Minibinder design against an HTH gntR-type domain-containing protein

The target was a bacterial HTH gntR-type domain-containing protein.

Target sequence: MEFREQQAIYLQIAEYVCEQILLKQWPLNAKVLSIRDLAVMMEVNPNTVQRAYDFLQQREIIVNKRGVGYFVAEGAIAKVIALRREQFIEHELPVFFRNVYLLKMPLEEIQARYNQFIDDNFKEK

Starting binder sequence: MTEEQRLFRILLRIYRRAKRNGDSRARLRRKFQRAERRYLKNASEESRRFFRSQISWLLYRFLQ

Predicted structure:
């Protein structure tokens, strides 16, 4: 029995694109992968990628330039941050705080673990 | 297909197999580290940065 259903695949693809924008792997005005290329890369149905790109385009995170492809939209980073921040604060952060309280984790430990995580995953050598 | 696309597909296949096999997150991380050593021996700093960012995302997704 599963307590949580898997997030819809098109939303997972949309999250991937948002992550590449936030991590500056796809900078402002950069051409994002075509629907076909991303579908090949992620080994998913192109229709699913189309649905993800429609979702992102509706939110002005990417823009379609007809005959050329999809590009990171102006202001995309701020829009991604606003969307993801609201969801995180409302739905994920309370669960985290409850666990921190119940497990008696000092905030100093949380800070140290965060710093280590950033060093391990995002710092350049 | 670009080098970055090929690298992501390698990671994705490792990830999917780990999901099917019920691997722990720690075991998946070790598999990614082995893949990094194998496929990024002479890679550019940009390719290494890309590879590590994708590993981070996949490890996050593995908990979902």
């Amino acid at each position: 029995m599963e307590f949580r259903e898997q997030q819809a695949i098109y939303l997972q693809i949309a999250e991937y694109v948002c992550e590449q924008i936030l991590l500056k792997q796809w900078p402002l005005n950069a051409k994002v992968l075509s629907i076909r290329d991303l579908a090949v890369m992620m080994e998913v149905n192109p229709n699913t990628v189309q649905r993800a790109y429609d979702f992102l385009q509706q939110r002005e995170i990417i823009v379609n330039k007809r005959g050329v492809g999809y590009f990171v939209a102006e202001g995309a980073i701020a829009k991604v941050i606003a969307l993801r921040r609201e969801q995180f604060i409302e739905h994920e952060l309370p669960v985290f705080f409850r666990n921190v309280y119940l497990l008696k984790m000092p905030l100093e430990e949380i800070q140290a673990r965060y710093n280590q995580f950033i060093d391990d995953n995002f710092k350049e050598k | 297909m670009t080098e970055e696309q090929r690298l992501f597909r390698i990671l994705l296949r490792i990830y999917r197999r780990a999901k099917r096999n019920g691997d722990s997150r720690a075991r998946l991380r070790r598999k990614f580290q082995r893949a990094e050593r194998r496929y990024l021996k002479n890679a550019s700093e940009e390719s290494r940065r890309f590879f590590r960012s994708q590993i981070s995302w996949l490890l996050y997704r593995f908990l979902q």

All structures and binding outcomes here came from a prediction model, and none was measured.

1. The first trial made F8L and R13A in helix 1 and R29Y in helix 2 of the starting binder, which had no reliable pose from which to read contacts. Predicted binding was impaired. The variant could not be placed reliably either, so contacts offered no explanation, and the starting design remained the current lead.

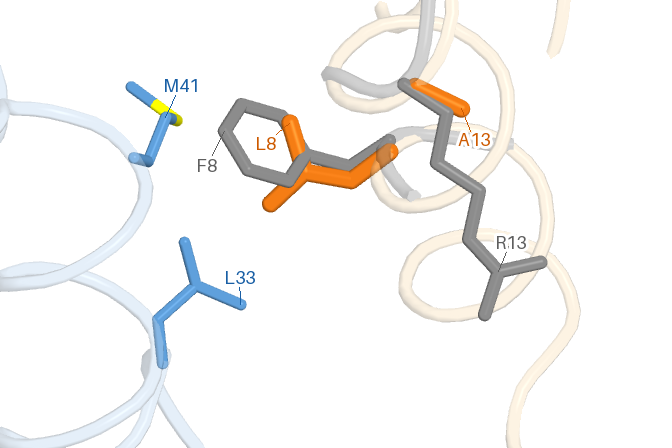
F8L and R13A near target Leu33 and Met41, with the old binder overlaid on the new pose, old side chains gray, new ones orange and target residues blue. Dashes in these pictures mark polar contacts in a single prediction; the text counts only contacts that most of the models share.

2. L58F replaced a helix 3 leucine whose contacts were likewise undefined. The variant's affinity probably rose far above that of the current lead, and the mutation was kept. The binder now settled on the target, although Phe58 made no persistent contact. The larger ring may have helped indirectly, through packing within the binder.

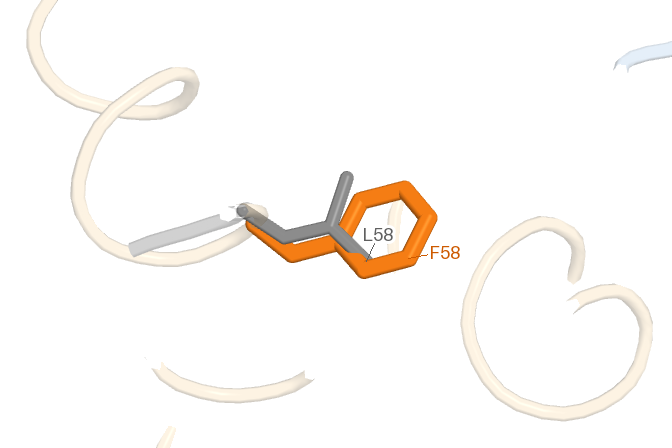
L58F, with no target residue near enough to draw.

3. E4D, R9P, L12G and R16E all fell in helix 1. Binder Arg9 had hydrogen-bonded to the target's Val40 backbone and lain against Met41 and Glu43, while binder Leu12 touched target Met42 and Glu43. Both arginines formed salt bridges to that glutamate; binder Glu4 had no regular partner. The variant was logged as likely far looser than the current lead and dropped. It had no dependable pose, plausibly because proline and glycine destabilized the helix and the new glutamate repelled target Glu43.

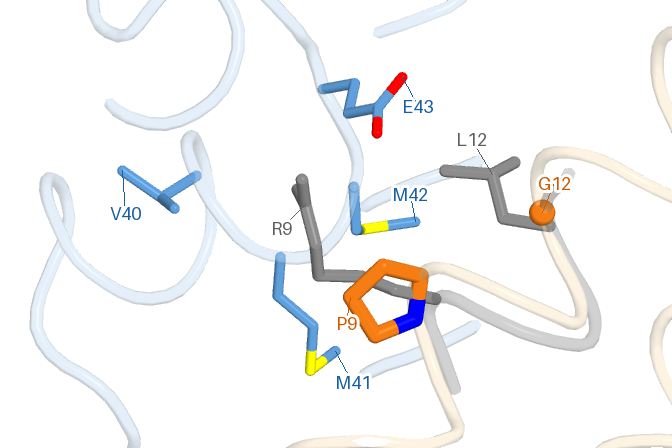
R9P and L12G overlaid on the earlier pose, with target Val40, Met41, Met42 and Glu43.

4. R9G and R13A replaced helix 1 arginines paired with target Glu43. In helix 3, F50Y and S53K changed residues that grazed target Gln25 and, respectively, Tyr16 and Leu23. Their predicted effect was to weaken binding greatly, and they were discarded. No clear pose remained. Lost charge pairing was a reasonable suspect, though it was not tested alone.

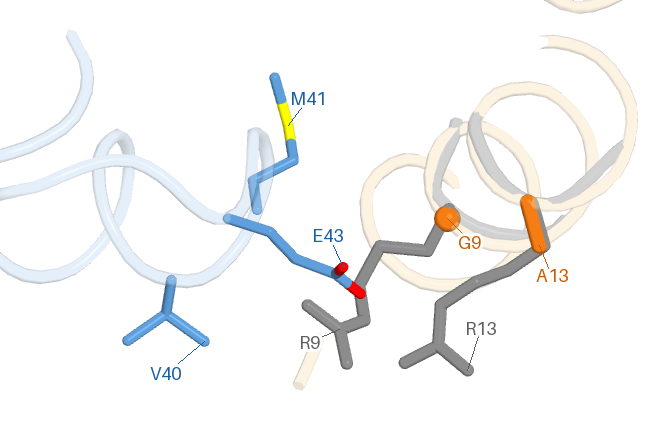
R9G and R13A overlaid on the earlier pose, with target Val40, Met41 and Glu43.

5. This trial combined Q5I in helix 1, A43S in a loop, and Q54N and Y60W in helix 3. Binder Gln5 had rested on target Met41, Gln54 had hydrogen-bonded to target Tyr16 and Gln20, Tyr60 had brushed target Glu15, and Ala43 had no lasting contact. The set was likely a setback and was not kept. Binder Ile5 added contact with target Asp37, but Asn54 held only target Tyr16, and Arg61 lost a hydrogen bond to target Gln7. Asparagine, a carbon shorter than glutamine, may have been unable to span both partners.

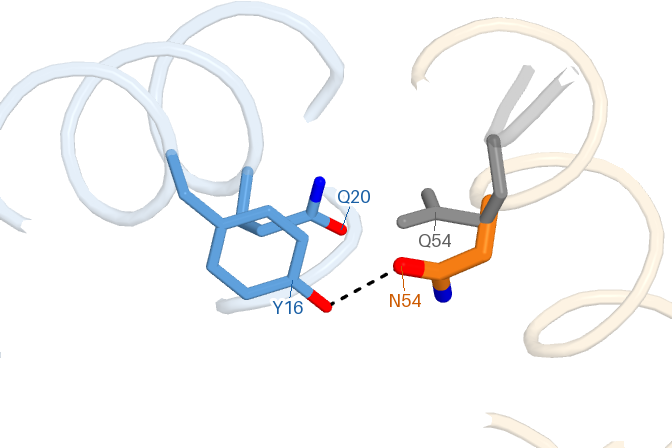
Q54N with target Tyr16 and Gln20.

6. Q5I, at the contact with target Met41, returned alongside Y39H in helix 2 and S56G in helix 3. Binder Tyr39 had no stable contact, and Ser56 had skimmed target Asn121 and Phe122. Modelled binding was improved, and this variant became the current lead. Binder Ile5 lay against target Asp37 and Met41, while the other new residues stayed out of the interface. A nonpolar side chain should suit the methionine, but the mixed results with Q5I showed that the accompanying mutations mattered too.

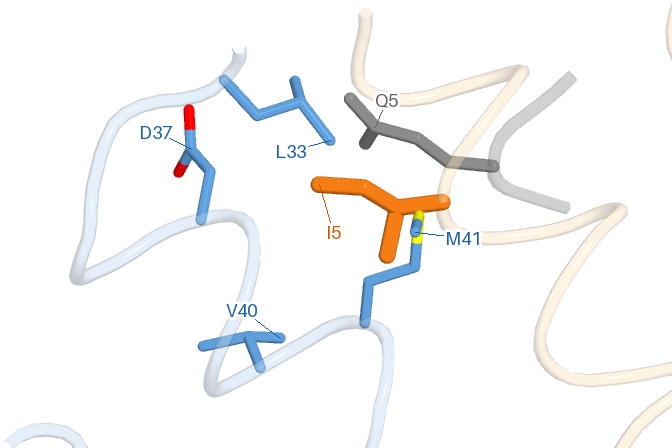
Q5I with target Leu33, Asp37, Val40 and Met41.

7. L12F, R25P, R29I and R61H spanned all three helices. Binder Leu12 had sat against target Met42 and Glu43, Arg29 and Arg61 had hydrogen-bonded to target Asn121 and Gln12 respectively, and Arg25 had no regular partner. Affinity probably sank far below that of the current lead, which was retained. The pose became uncertain. Crowding by phenylalanine, a proline in helix 2 or the lost hydrogen bonds could each have contributed.

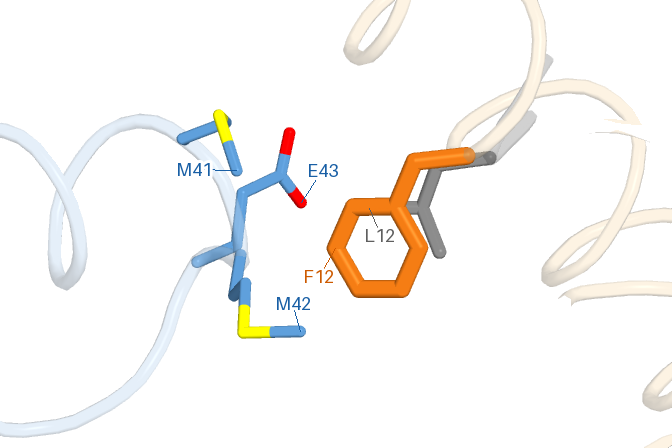
L12F with target Met41, Met42 and Glu43.

8. F8V and R16V in helix 1 were joined by R29L in helix 2. Binder Phe8 had nestled among target Tyr16, Met41 and Met42, Arg16 had paired with target Glu43, and Arg29 had bonded to target Asn121. The variant was noted as likely much looser and set aside. It found no settled position. Valine was probably too small for that hydrophobic patch, and neither replacement for arginine could keep the polar contacts.

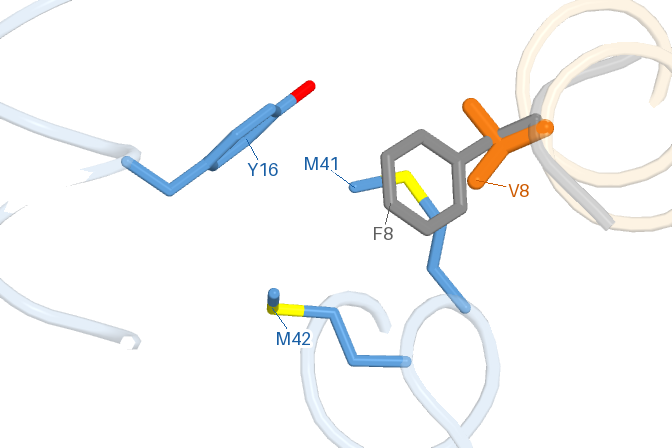
F8V overlaid on the earlier pose, with target Tyr16, Met41 and Met42.

9. I5V shortened the helix 1 residue touching target Asp37 and Met41. In helix 3, S53T altered a hydrogen-bond partner of target Gln25, and Q54V the partner of target Tyr16 and Gln20. Together they weakened computed binding sharply and were rejected. Binder Val5 reached only target Met41, Thr53 traded its bond for packing on target Leu23, and Val54 merely grazed target Tyr16. Binder Arg9 and Leu12 also lost their methionine contacts, and Trp57 shifted from target Glu19 to Met42, suggesting that both helices sat less snugly.

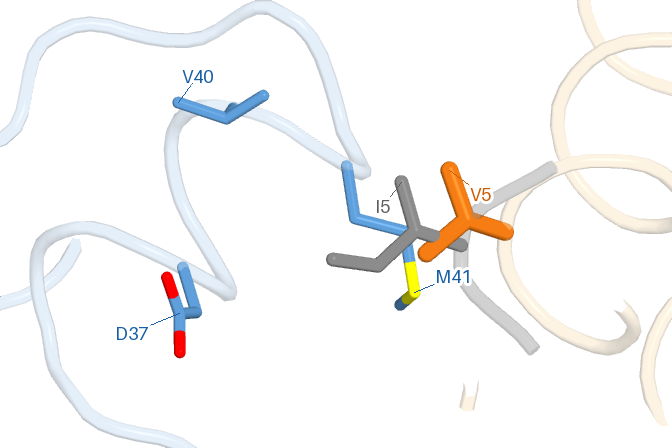
I5V with target Asp37, Val40 and Met41.

10. F8R and L12F changed the helix 1 residues covering target Tyr16, Met41, Met42 and Glu43, while Y60R replaced a helix 3 tyrosine hydrogen-bonded to target Glu15. This was likely a major setback, and the current lead stood. No trustworthy pose emerged. Placing a charge in the hydrophobic patch was a plausible cause, although L12F had also been part of the unfavorable set in trial 7.

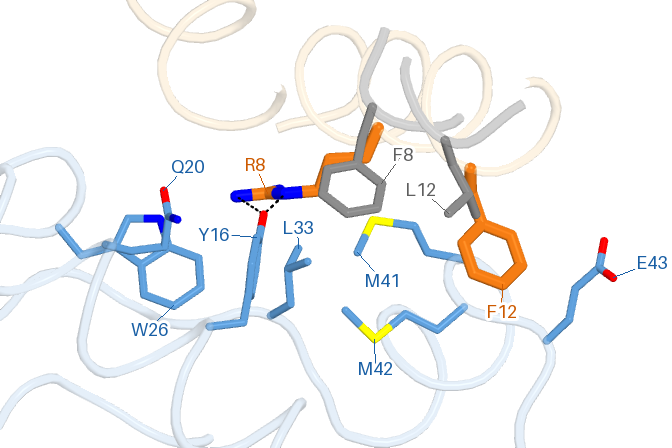
F8R and L12F with target Tyr16, Gln20, Trp26, Leu33, Met41, Met42 and Glu43.

11. E4Q in helix 1 accompanied S53D and R61M in helix 3. Binder Glu4 had no lasting contact, whereas Ser53 and Arg61 had hydrogen-bonded to target Gln25 and Gln12 respectively. Binding was predicted to improve, and all three were carried forward. Binder Asp53 kept the bond while adding packing on target Leu23, Met61 lay on target Gln12, and Gln4 brushed target Gln25 and Met41. Binder Arg16 also gained packing against target Glu43. Aspartate may have helped by combining the contacts that serine and threonine had made separately.

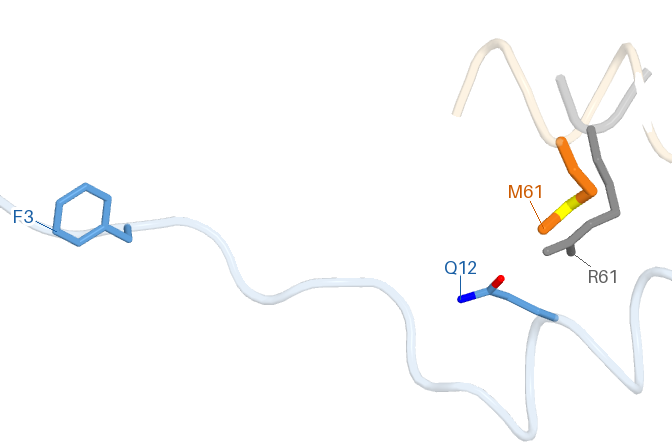
R61M with target Phe3 and Gln12.

12. F8V was tried again, with E45K and Q54Y in helix 3. Binder Phe8 had covered target Tyr16, Met41 and Met42, Gln54 had bridged target Tyr16 and Gln20, and Glu45 had no steady partner. The variant's affinity probably fell far below that of the current lead, and it was dropped. Its placement was unreliable. Shrinking one neighbor of target Tyr16 while enlarging another may have spoiled the fit from both sides.

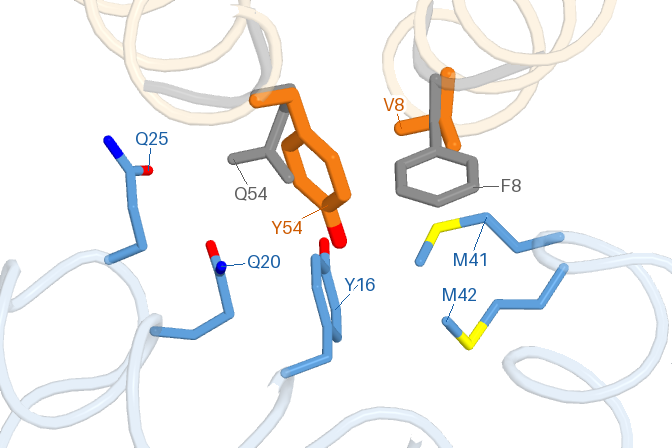
Q54Y and F8V overlaid on the earlier pose, with target Tyr16, Gln20, Gln25, Met41 and Met42.

13. The mutations were K19R in helix 1, Q33K in helix 2, K41G in a loop and R49K in helix 3. Of the old residues, only Arg49 had a persistent contact, a hydrogen bond to the target's Leu23 backbone. The variant was logged as likely tighter and became the current lead. Binder Lys49 preserved that bond, Arg19 and Tyr15 packed against target Glu2, and the tyrosine also bonded to its backbone. Binder Leu12 gained target Met1, while Met61 left target Gln12. Engaging the target's N-terminal loop probably helped, perhaps through arginine's longer reach at position 19, but no mutation was isolated.

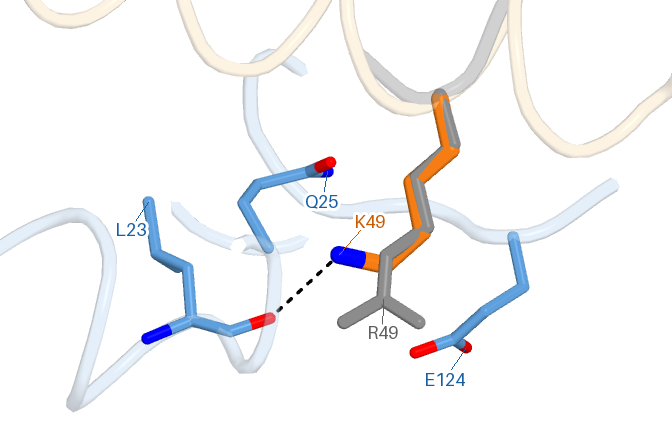
R49K with target Leu23, Gln25 and Glu124.

14. M1P replaced the binder's own first residue, which had no consistent target contact. Its expected effect was to leave binding about as it was, and it was not adopted. Proline made no lasting contact either, as might be expected at a free chain end.

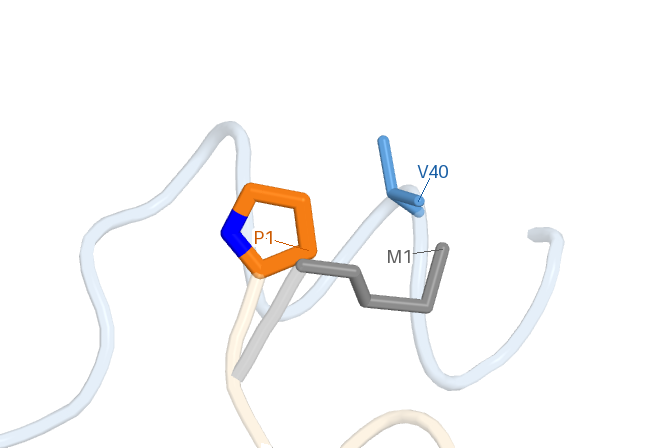
M1P with target Val40.

15. R16K and R19K in helix 1 were combined with K49G in helix 3. Binder Arg16 had formed salt bridges with target Glu2 and Glu43, Arg19 had leaned on target Glu2, and Lys49 had bonded to the target's Leu23 backbone. The combination was likely a setback and was not kept. Binder Lys16 paired only with target Glu43, Lys19 disengaged, and Gly49 just brushed target Gln25. Binder Leu12 and Tyr15 also released the target's N-terminal loop. Since helix 1 kept its charge, arginine's reach and broad guanidinium group may have mattered, alongside the lost backbone bond.

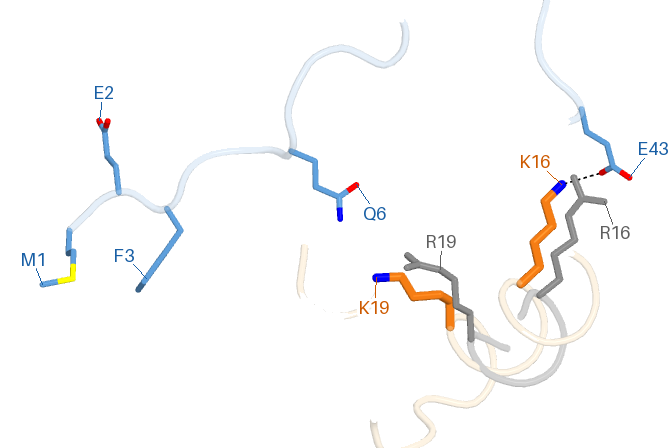
R16K and R19K with target Met1, Glu2, Phe3, Gln6 and Glu43.

16. N42D changed a loop residue with no regular partner. In helix 3, K49R changed the residue bonded to the target's Leu23 backbone, and M61L the one lying across target Met1, Phe3 and Arg4. Predicted binding was impaired, so the current lead stayed. Binder Arg49 kept the bond, but Leu61 only grazed target Gln12, Tyr15 lost target Glu2, and Leu12 moved from target Met1 to Met42. Flexible, unbranched methionine may have fitted the target's loop better than leucine.

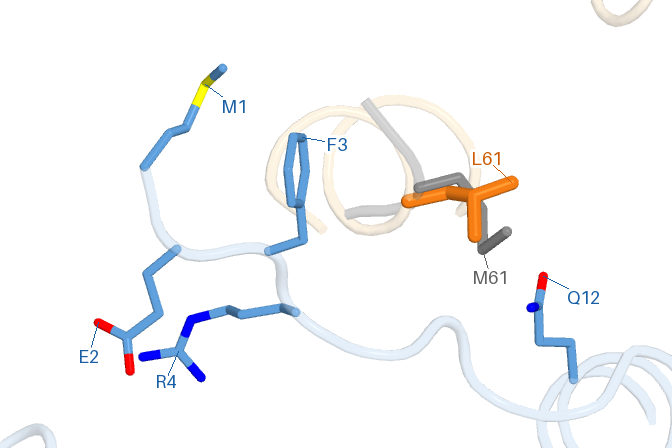
M61L with target Met1, Glu2, Phe3, Arg4 and Gln12.

17. R9K in helix 1 came with F50S in helix 3 and Q64W at the C-terminus. Binder Arg9 had engaged target Val40, Met41 and Glu43, Phe50 had rested on target Gln25, and Gln64 had skimmed target Arg4, Glu5 and Gln6. The mutations greatly weakened modelled binding and were discarded. Binder Lys9 retained arginine's contacts, Ser50 hydrogen-bonded to target Gln25, and Trp64 lay on target Arg4. However, binder Lys49 lost the target's Leu23 backbone and Met61 lost target Arg4. This hinted at disturbance along helix 3, though the contacts did not fully explain so large a drop.

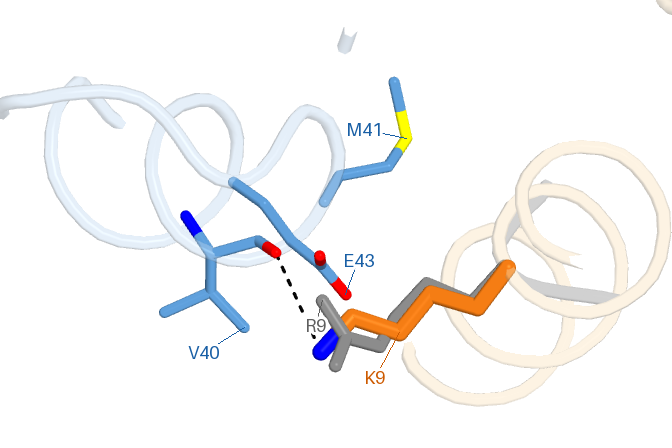
R9K with target Val40, Met41 and Glu43.

The best design came from trial 13 and carried E4Q, Q5I, K19R, Q33K, Y39H, K41G, R49K, S53D, S56G, L58F and R61M. It had a confidently modelled interface and was predicted to bind far better than the start.

Final binder sequence: MTEQIRLFRILLRIYRRARRNGDSRARLRRKFKRAERRHLGNASEESRKFFRDQIGWFLYMFLQ

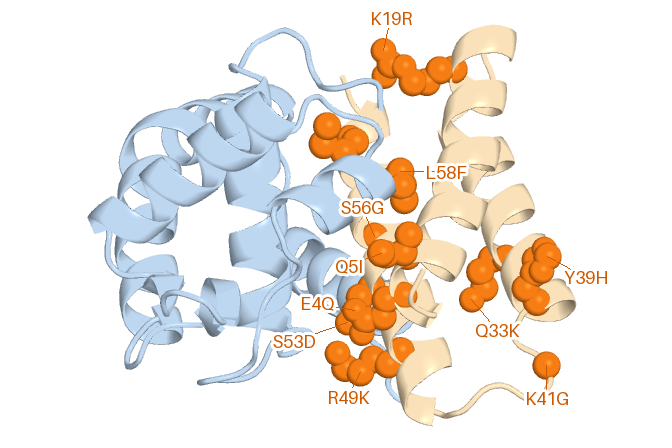
The final complex, with the target pale blue, the binder pale orange and side chains that differ from the start as orange spheres.

The predictions favored an interface carried by binder helices 1 and 3. In helix 1, they favored nonpolar Ile5 on target Met41, aromatic Phe8 among target Tyr16, Met41 and Met42, and Leu12 against target Met1 and Glu43. Binder Arg9 and Arg16 supplied positive charge for target Glu43, while binder Tyr15, Arg16 and Arg19 held target Glu2. In helix 2, Arg29 bonded to target Asn121.

In helix 3, the favored residues were Gln54, long enough to bond to target Tyr16 and Gln20, and Lys49, Phe50 and Asp53 for bonding and packing around target Leu23 and Gln25. Aromatic Trp57 and Tyr60 covered target Glu15, and flexible Met61 followed the target's N-terminal loop. Binder Phe58, which eventually touched target Met1, gave the only predicted gain traced to a single mutation. The other mutations that mattered came in groups, so the cautions were less certain: the predictions disfavored sets that put proline or glycine within helix 1, removed its arginines, shrank or charged position 8, enlarged position 12 or replaced Gln54.